Scientist: The surface this minibinder covers is a patch of helices and loops on a bacterial core-binding (CB) domain-containing protein.

Target sequence: MKPTEDWIKDWRYGVDPNLEKSVSEGLIEIFKDFWLWANLDTKSKSTQQRYSAALHALGGYLIEQIGNSTIYSGTTQDFLAGYIDAGEGPLIYQDNEGWQNELDTVCRKLYKYLGSQC

Starting binder: MSEERIRALFSLENRERIARRAVEALGDDASPSDVKMAERFVRNVLVAYKYLDLAGVPFDLSRYDGEPPRNRRALAIAVRIVEAEA

Backbone model:
């Protein structure tokens, strides 16, 4: 349920495997720290499932947007923040407003977490 | 273009403005829901464009050939706006 390195296998596009792996590892560390910060282990199984699904989808989307490794030089946190700074997540579930709303809710809380670490 | 210039061009405020202009330029009678979806799509892609610019990689519109045609047309307009303001 909580973020693990096993998610990285689901985020492999093959365009730049080394960069994809490196950024995926950074995302997992951020998501693990967020999980602890939000006390998600104390929440219901249903809540944990919604956060888990949202973070997994967000990670996959971000890796899809990545360019090749020789080109991208920013931090993983900066990269993530750019996609969730508008009070919403990226548009992933075009055909499912409910799932998109759940993603957006998680992304708003994640963005709050990122701001608390400055 | 400098990193500072790129980050200013793709600020949250500018991405929102560019997306709104691009969707308005379609000139169609889309529902409020369709307008919101297209603006959101364009805003999302502009974040990717920012990172490509920071890396010195040209934006490639063909990556979005699988998107709904209305969204792709809005994105094409947004790319022209970005190029004009760069």

What does that surface offer?

Colleague: The target presents hydrophobic groups at Ile71, Phe79, Tyr83, Pro90 and Leu91, alongside acidic Asp78, Asp85, Glu88 and Asp104. The binder's third helix makes most of the contacts. Nothing here is measured; every structure and effect is predicted.

Scientist: In that helix, Phe41 grazes target Leu91 and Ala55 rests on target Ile71. Is F41W with A55F a downgrade from the starting design, our parent?

Colleague: Yes, a large predicted downgrade, with no reliable binding pose. The larger rings may crowd the interface, though neither can be blamed individually.

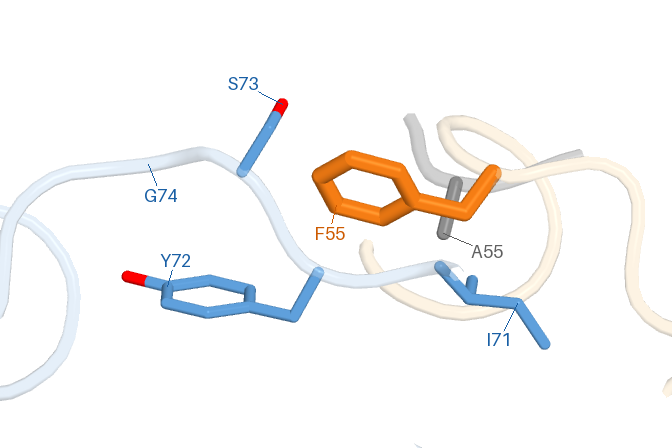
A55F overlaid on the parent's pose, with the old side chain gray, the new one orange, and target Ile71, Tyr72, Ser73 and Gly74 blue. These views use one predicted model apiece and draw its polar contacts as dashes; the text counts only contacts that most of the models share.

Scientist: Binder Val47, also in the third helix, sits against target Gly82 and Tyr83. Tell me what V47S does to affinity.

Colleague: It sharply lowers predicted affinity, and no convincing complex emerges. Valine probably fills the space beside the glycine, which small, polar serine would cover poorly.

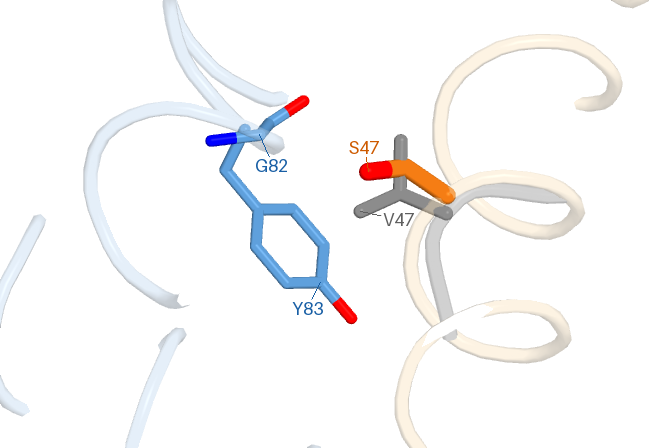
V47S overlaid on the parent's pose, beside target Gly82 and Tyr83.

Scientist: Met37, earlier in that helix, brushes target Leu91 and Gln94. Should the M37K variant bind worse than the parent?

Colleague: No, it is predicted to bind better, and becomes the parent. Lys37 lies against Gln94 and hydrogen-bonds to its backbone. That may outweigh two losses: binder Arg7's salt bridge to target Asp78 and binder Tyr51's contact with target Tyr83.

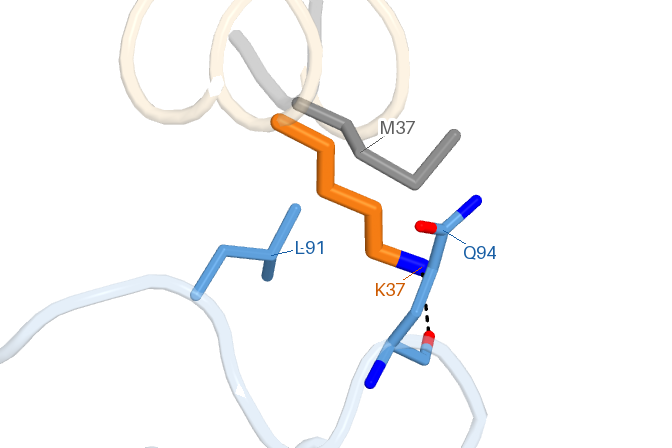
M37K with target Leu91 and Gln94.

Scientist: Back at binder Val47, over target Gly82 and Tyr83, what would you expect from V47I?

Colleague: Expect much weaker binding. Isoleucine touches the same two residues, so the contacts don't explain it. Perhaps the site is too snug for an extra carbon.

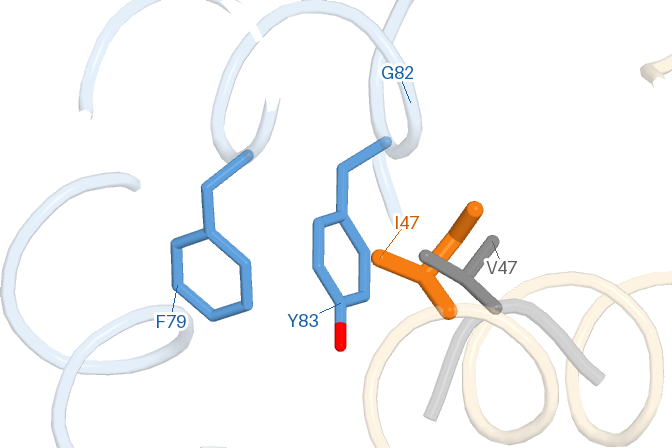
V47I with target Phe79, Gly82 and Tyr83.

Scientist: Binder Lys37 bonds to target Gln94, which Asn71 in the binder's fourth helix only skims. Is K37I with N71D bad news for binding?

Colleague: Yes, very bad news in the prediction, which finds no dependable pose. Isoleucine cannot make lysine's hydrogen bond, and aspartate adds negative charge against an acidic target. Either could matter.

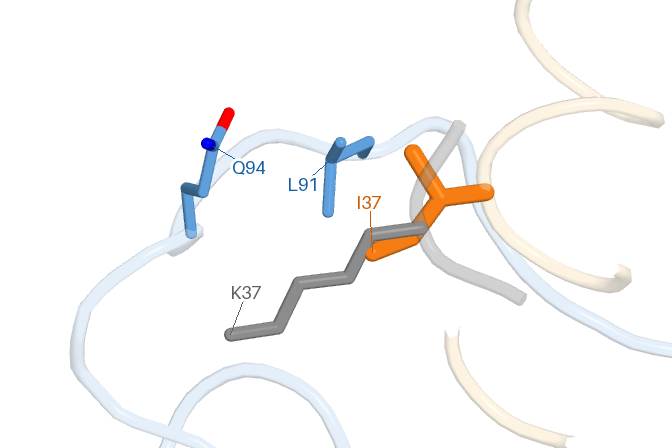
K37I overlaid on the parent's pose, near target Leu91 and Gln94.

Scientist: Leu12 in the binder's second helix covers target Asp85 and Ala86, while Leu54 in the third just reaches target Ser73. Should L12D with L54Y count as a downgrade?

Colleague: Yes, a steep computed downgrade, with the binder's placement uncertain. Repulsion between the new aspartate and Asp85 is plausible, but the bulky tyrosine may contribute.

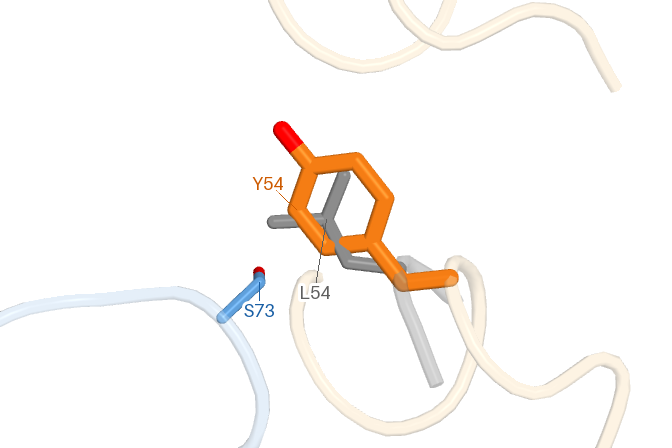
L54Y overlaid on the parent's pose, beside target Ser73.

Scientist: Lys50 in the binder's third helix has no lasting target contact, and binder Asn71 grazes target Gln94. What does K50L with N71L do to affinity?

Colleague: It raises predicted affinity, so both mutations join M37K in the parent. Leu50 still has no steady partner and Leu71 only grazes Gln94, while binder Asn44 gains contact with target Tyr83. Leucine may stabilize the helices, but the contacts give no clear explanation, and neither mutation can take sole credit.

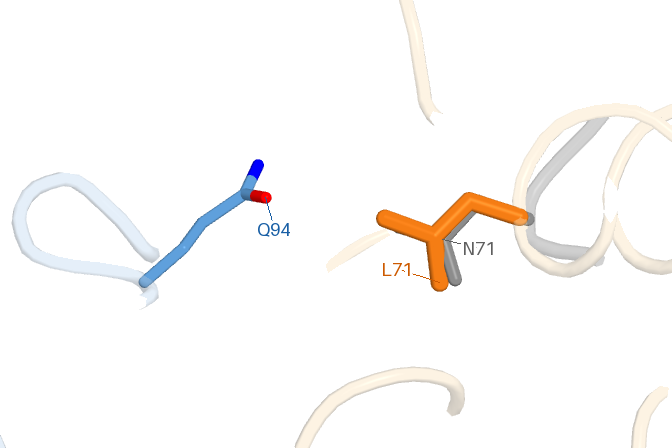
N71L with target Gln94.

Scientist: Tyr51 in the binder's third helix now leans on target Tyr72 and Phe79. Should Y51N bind worse than this parent?

Colleague: Yes, it is predicted to bind worse. Asparagine only brushes target Thr70, Ile71, Ser73 and Phe79. Binder Asn44 also loses target Tyr83, and binder Glu67 loses its hydrogen bond to target Gln94. A short amide probably cannot replace the ring's broad packing surface.

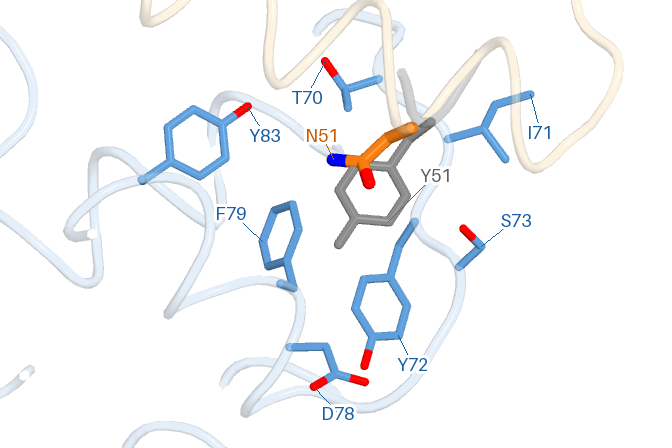
Y51N with target Thr70, Ile71, Tyr72, Ser73 and Phe79.

Scientist: Binder Val47 meets target Gly82 and Tyr83. Arg63, in a binder loop, hydrogen-bonds to target Gly67's backbone and touches Asn68 beside it. What would you expect from V47L with R63D?

Colleague: Expect far weaker binding, with no trustworthy pose. Leucine may fit the valine site badly, and aspartate lacks arginine's reach and hydrogen-bond donors. This variant cannot separate those effects.

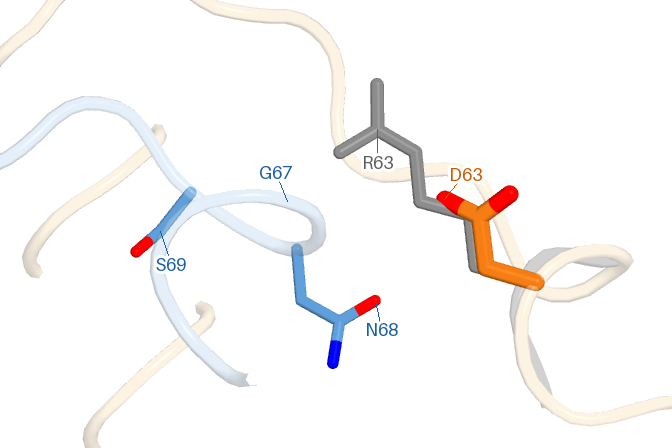
R63D overlaid on the parent's pose, near target Gly67, Asn68 and Ser69.

Scientist: With binder Tyr51 against target Tyr72 and Phe79, is Y51V bad news?

Colleague: Yes, very bad news for predicted binding. Valine keeps Tyr72 but loses Phe79. Binder Arg15 and Arg63 gain hydrogen bonds to the backbones of target Gly82 and Glu64, respectively, without compensating. The position seems to need reach as well as hydrophobicity.

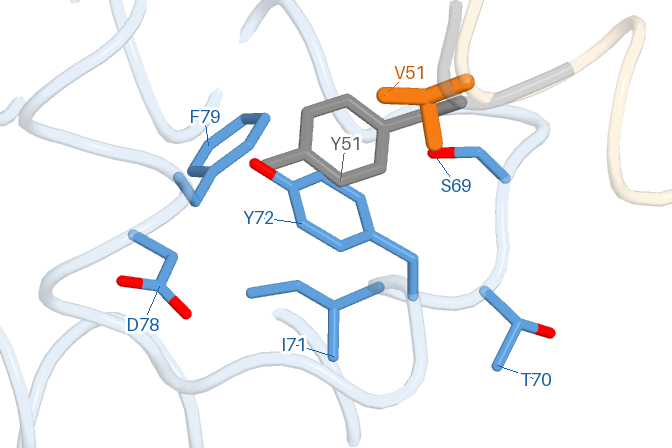
Y51V with target Thr70, Ile71, Tyr72 and Phe79.

Scientist: Binder Leu12 lies over target Asp85 and Ala86. Is L12N alone a downgrade?

Colleague: Yes, a large modelled downgrade. Asparagine scarcely reaches either residue, and binder Arg43 loses its packing against Ala86, although binder Arg63 gains a bond to target Glu64's backbone. Even an uncharged replacement is costly, suggesting that leucine's nonpolar packing matters.

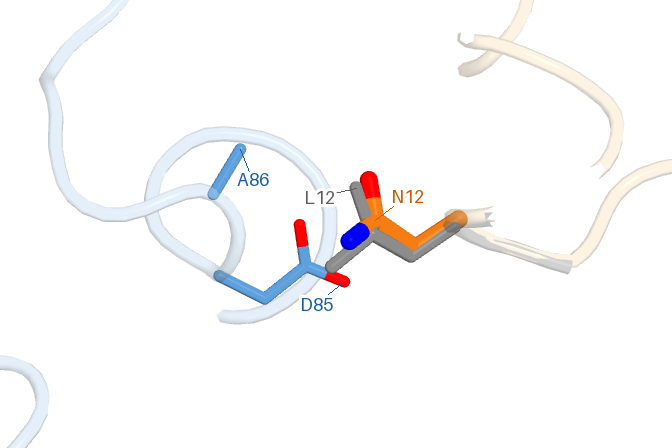
L12N with target Asp85 and Ala86.

Scientist: Arg7 in the binder's first helix now has no steady partner. Asn44 in the third touches target Tyr83 and Pro90 and hydrogen-bonds to target Leu91's backbone. Tell me what R7D with N44L does to affinity.

Colleague: It greatly lowers computed affinity and leaves the pose unresolved. Leucine's side chain cannot make that hydrogen bond, a likely cost, but the charge reversal could also hurt.

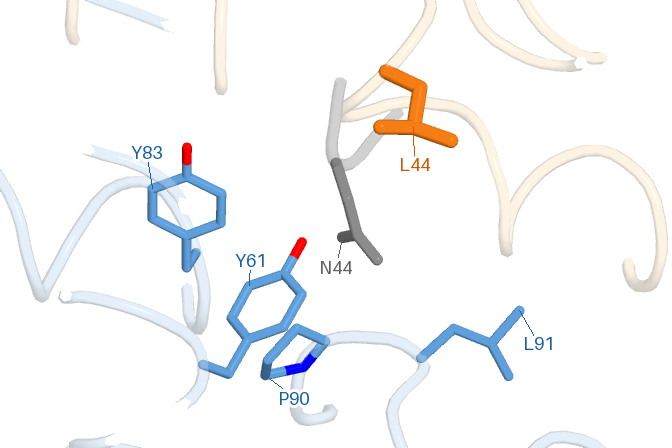
N44L overlaid on the parent's pose, near target Tyr61, Tyr83, Pro90 and Leu91.

Scientist: Neither binder Arg7 nor Ala55 holds a steady target contact in this parent. Should R7L with A55Q bind worse?

Colleague: Yes, far worse by prediction, even though Gln55 hydrogen-bonds to target Ile71's backbone and presses against it and neighboring Tyr72. Leu7 makes no lasting contact. The contacts don't account for the loss; burying a polar group or removing a positive charge might.

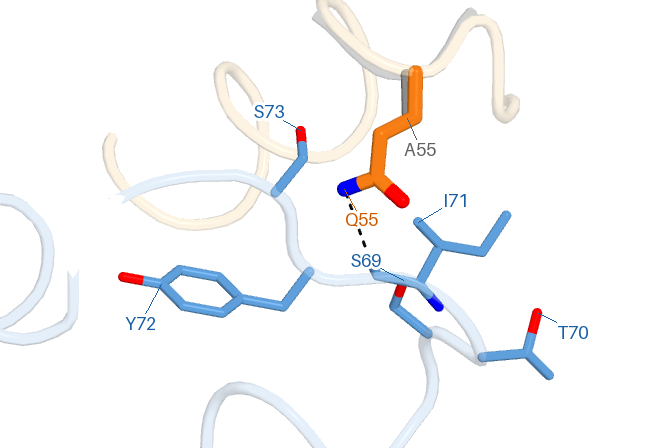
A55Q with target Ser69, Thr70, Ile71, Tyr72 and Ser73.

Scientist: Arg40 in the binder's third helix lies against target Glu88, Leu91 and Gln100, forms salt bridges with target Glu88 and Asp104, and bonds to target Gly89's backbone. What would you expect from R40Y?

Colleague: Expect much weaker binding, with no credible pose. Neutral, rigid tyrosine cannot form those salt bridges, so the network probably collapses.

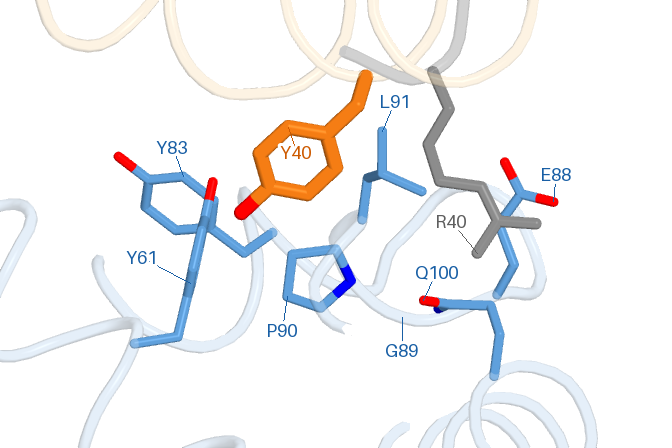
R40Y overlaid on the parent's pose, near target Glu88, Gly89, Leu91 and Gln100.

Scientist: Leu52, further along that helix, rests on target Ser69. Is L52A bad news?

Colleague: No, it's good news for predicted binding, and L52A joins the parent. Alanine only skims Ser69, and binder Tyr51 loses contact with target Tyr72. Lost contacts don't explain a gain, but less bulk may let the helix settle more comfortably against this target loop.

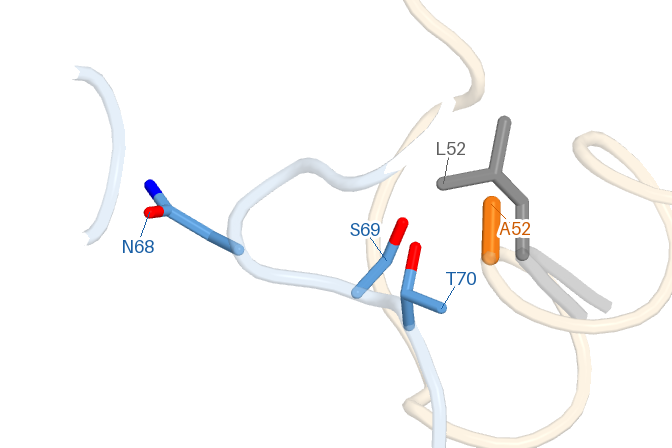
L52A with target Asn68, Ser69 and Thr70.

Scientist: Binder Arg63 now hydrogen-bonds to target Gln65's backbone. Is R63D by itself a downgrade?

Colleague: Yes, a severe predicted downgrade. Asp63 finds no steady partner, the binder shifts, and its Tyr51 loses contact with target Ile71. Arginine likely tethers this edge, where a negative charge may be unwelcome.

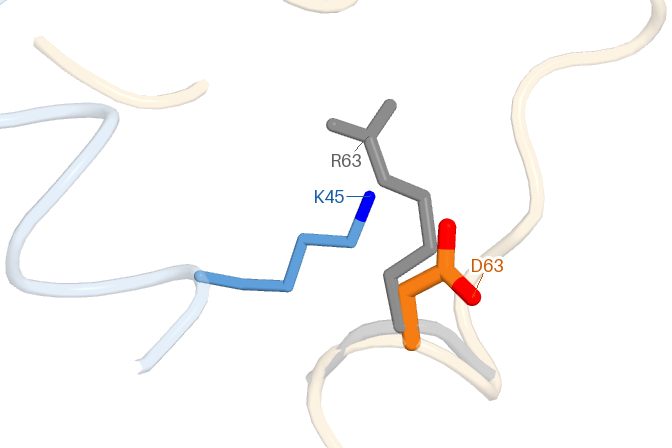
R63D with target Lys45, the parent overlaid on the variant's pose.

Scientist: Val42 in the binder's third helix makes no consistent target contact. Should V42I bind worse than the parent?

Colleague: Yes, modelled binding is worse. Isoleucine makes no consistent contact either, so the interface offers no explanation. It might disturb the binder's own packing.

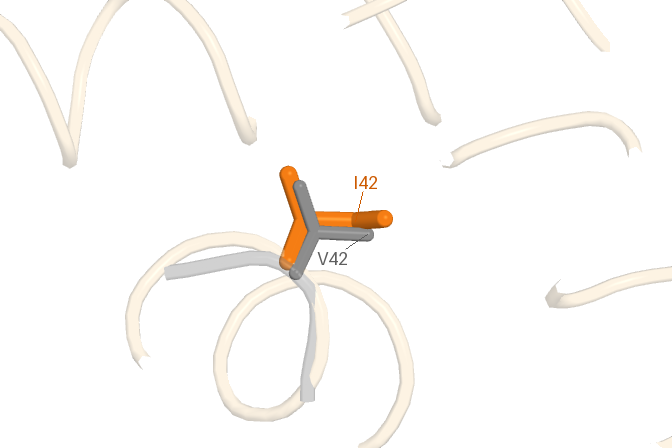
V42I, with no target residue close enough to be drawn.

Scientist: Binder Leu12 covers target Asp85 and Ala86, and binder Ala52 brushes target Ser69. What would you expect from L12P with A52L?

Colleague: Expect far weaker binding. Pro12 keeps only Asp85, and Leu52 rests on Ser69 again. Binder Arg43 loses target Ala86, and binder Tyr51 loses target Ile71. Proline may distort the second helix, while A52L undoes an earlier gain, so both could contribute.

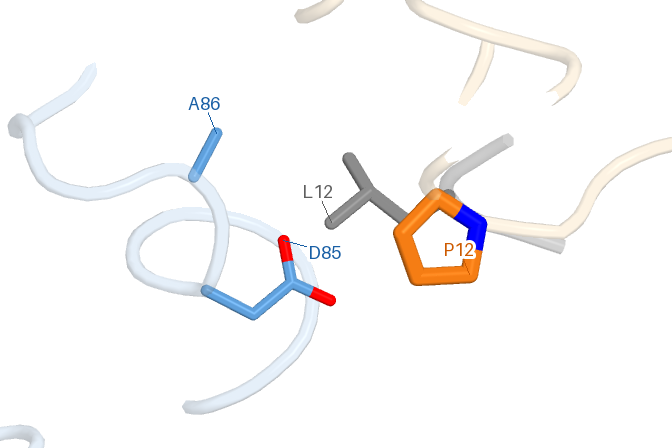
L12P with target Asp85 and Ala86.

Scientist: Which design is best overall?

Colleague: The one carrying M37K, K50L, L52A and N71L. It is predicted to bind far better than the starting design, and its interface is modelled with confidence.

Final binder: MSEERIRALFSLENRERIARRAVEALGDDASPSDVKKAERFVRNVLVAYLYADLAGVPFDLSRYDGEPPRLRRALAIAVRIVEAEA

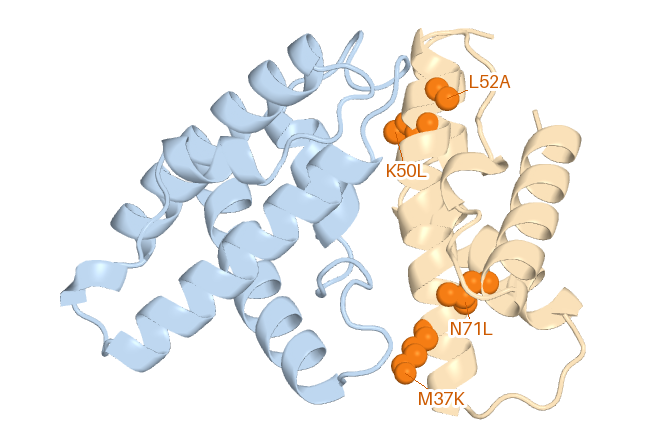
The final complex, with the target pale blue, the binder pale orange and side chains that differ from the start as orange spheres.

Scientist: What does this target want from a binder?

Colleague: The predictions favor positive side chains facing its acids: binder Arg40 at target Glu88 and Asp104, supported by binder Arg43 at Glu88 and binder Arg15 at target Asp85, though those two arginines are not varied here. They also favor hydrogen bonds to the target's backbone, from binder Lys37 to Gln94, Arg63 to Gln65 and, less certainly, Asn44 to Leu91.

For packing, they favor binder Leu12 over target Asp85 and Ala86, compact Val47 against target Gly82 and Tyr83, and aromatic Tyr51 reaching target Phe79. Alanine is preferred to leucine at binder position 52, and leucines at 50 and 71 help when introduced together.

They argue against polar replacements at binder positions 12 and 47, enlarging Val47 or Val42, shrinking Tyr51, and giving up the arginines at 40 and 63. Every variant that adds an aspartate fares far worse, although only R63D isolates that change. Here the predictions seem to favor fit and complementary charge over simply adding contacts.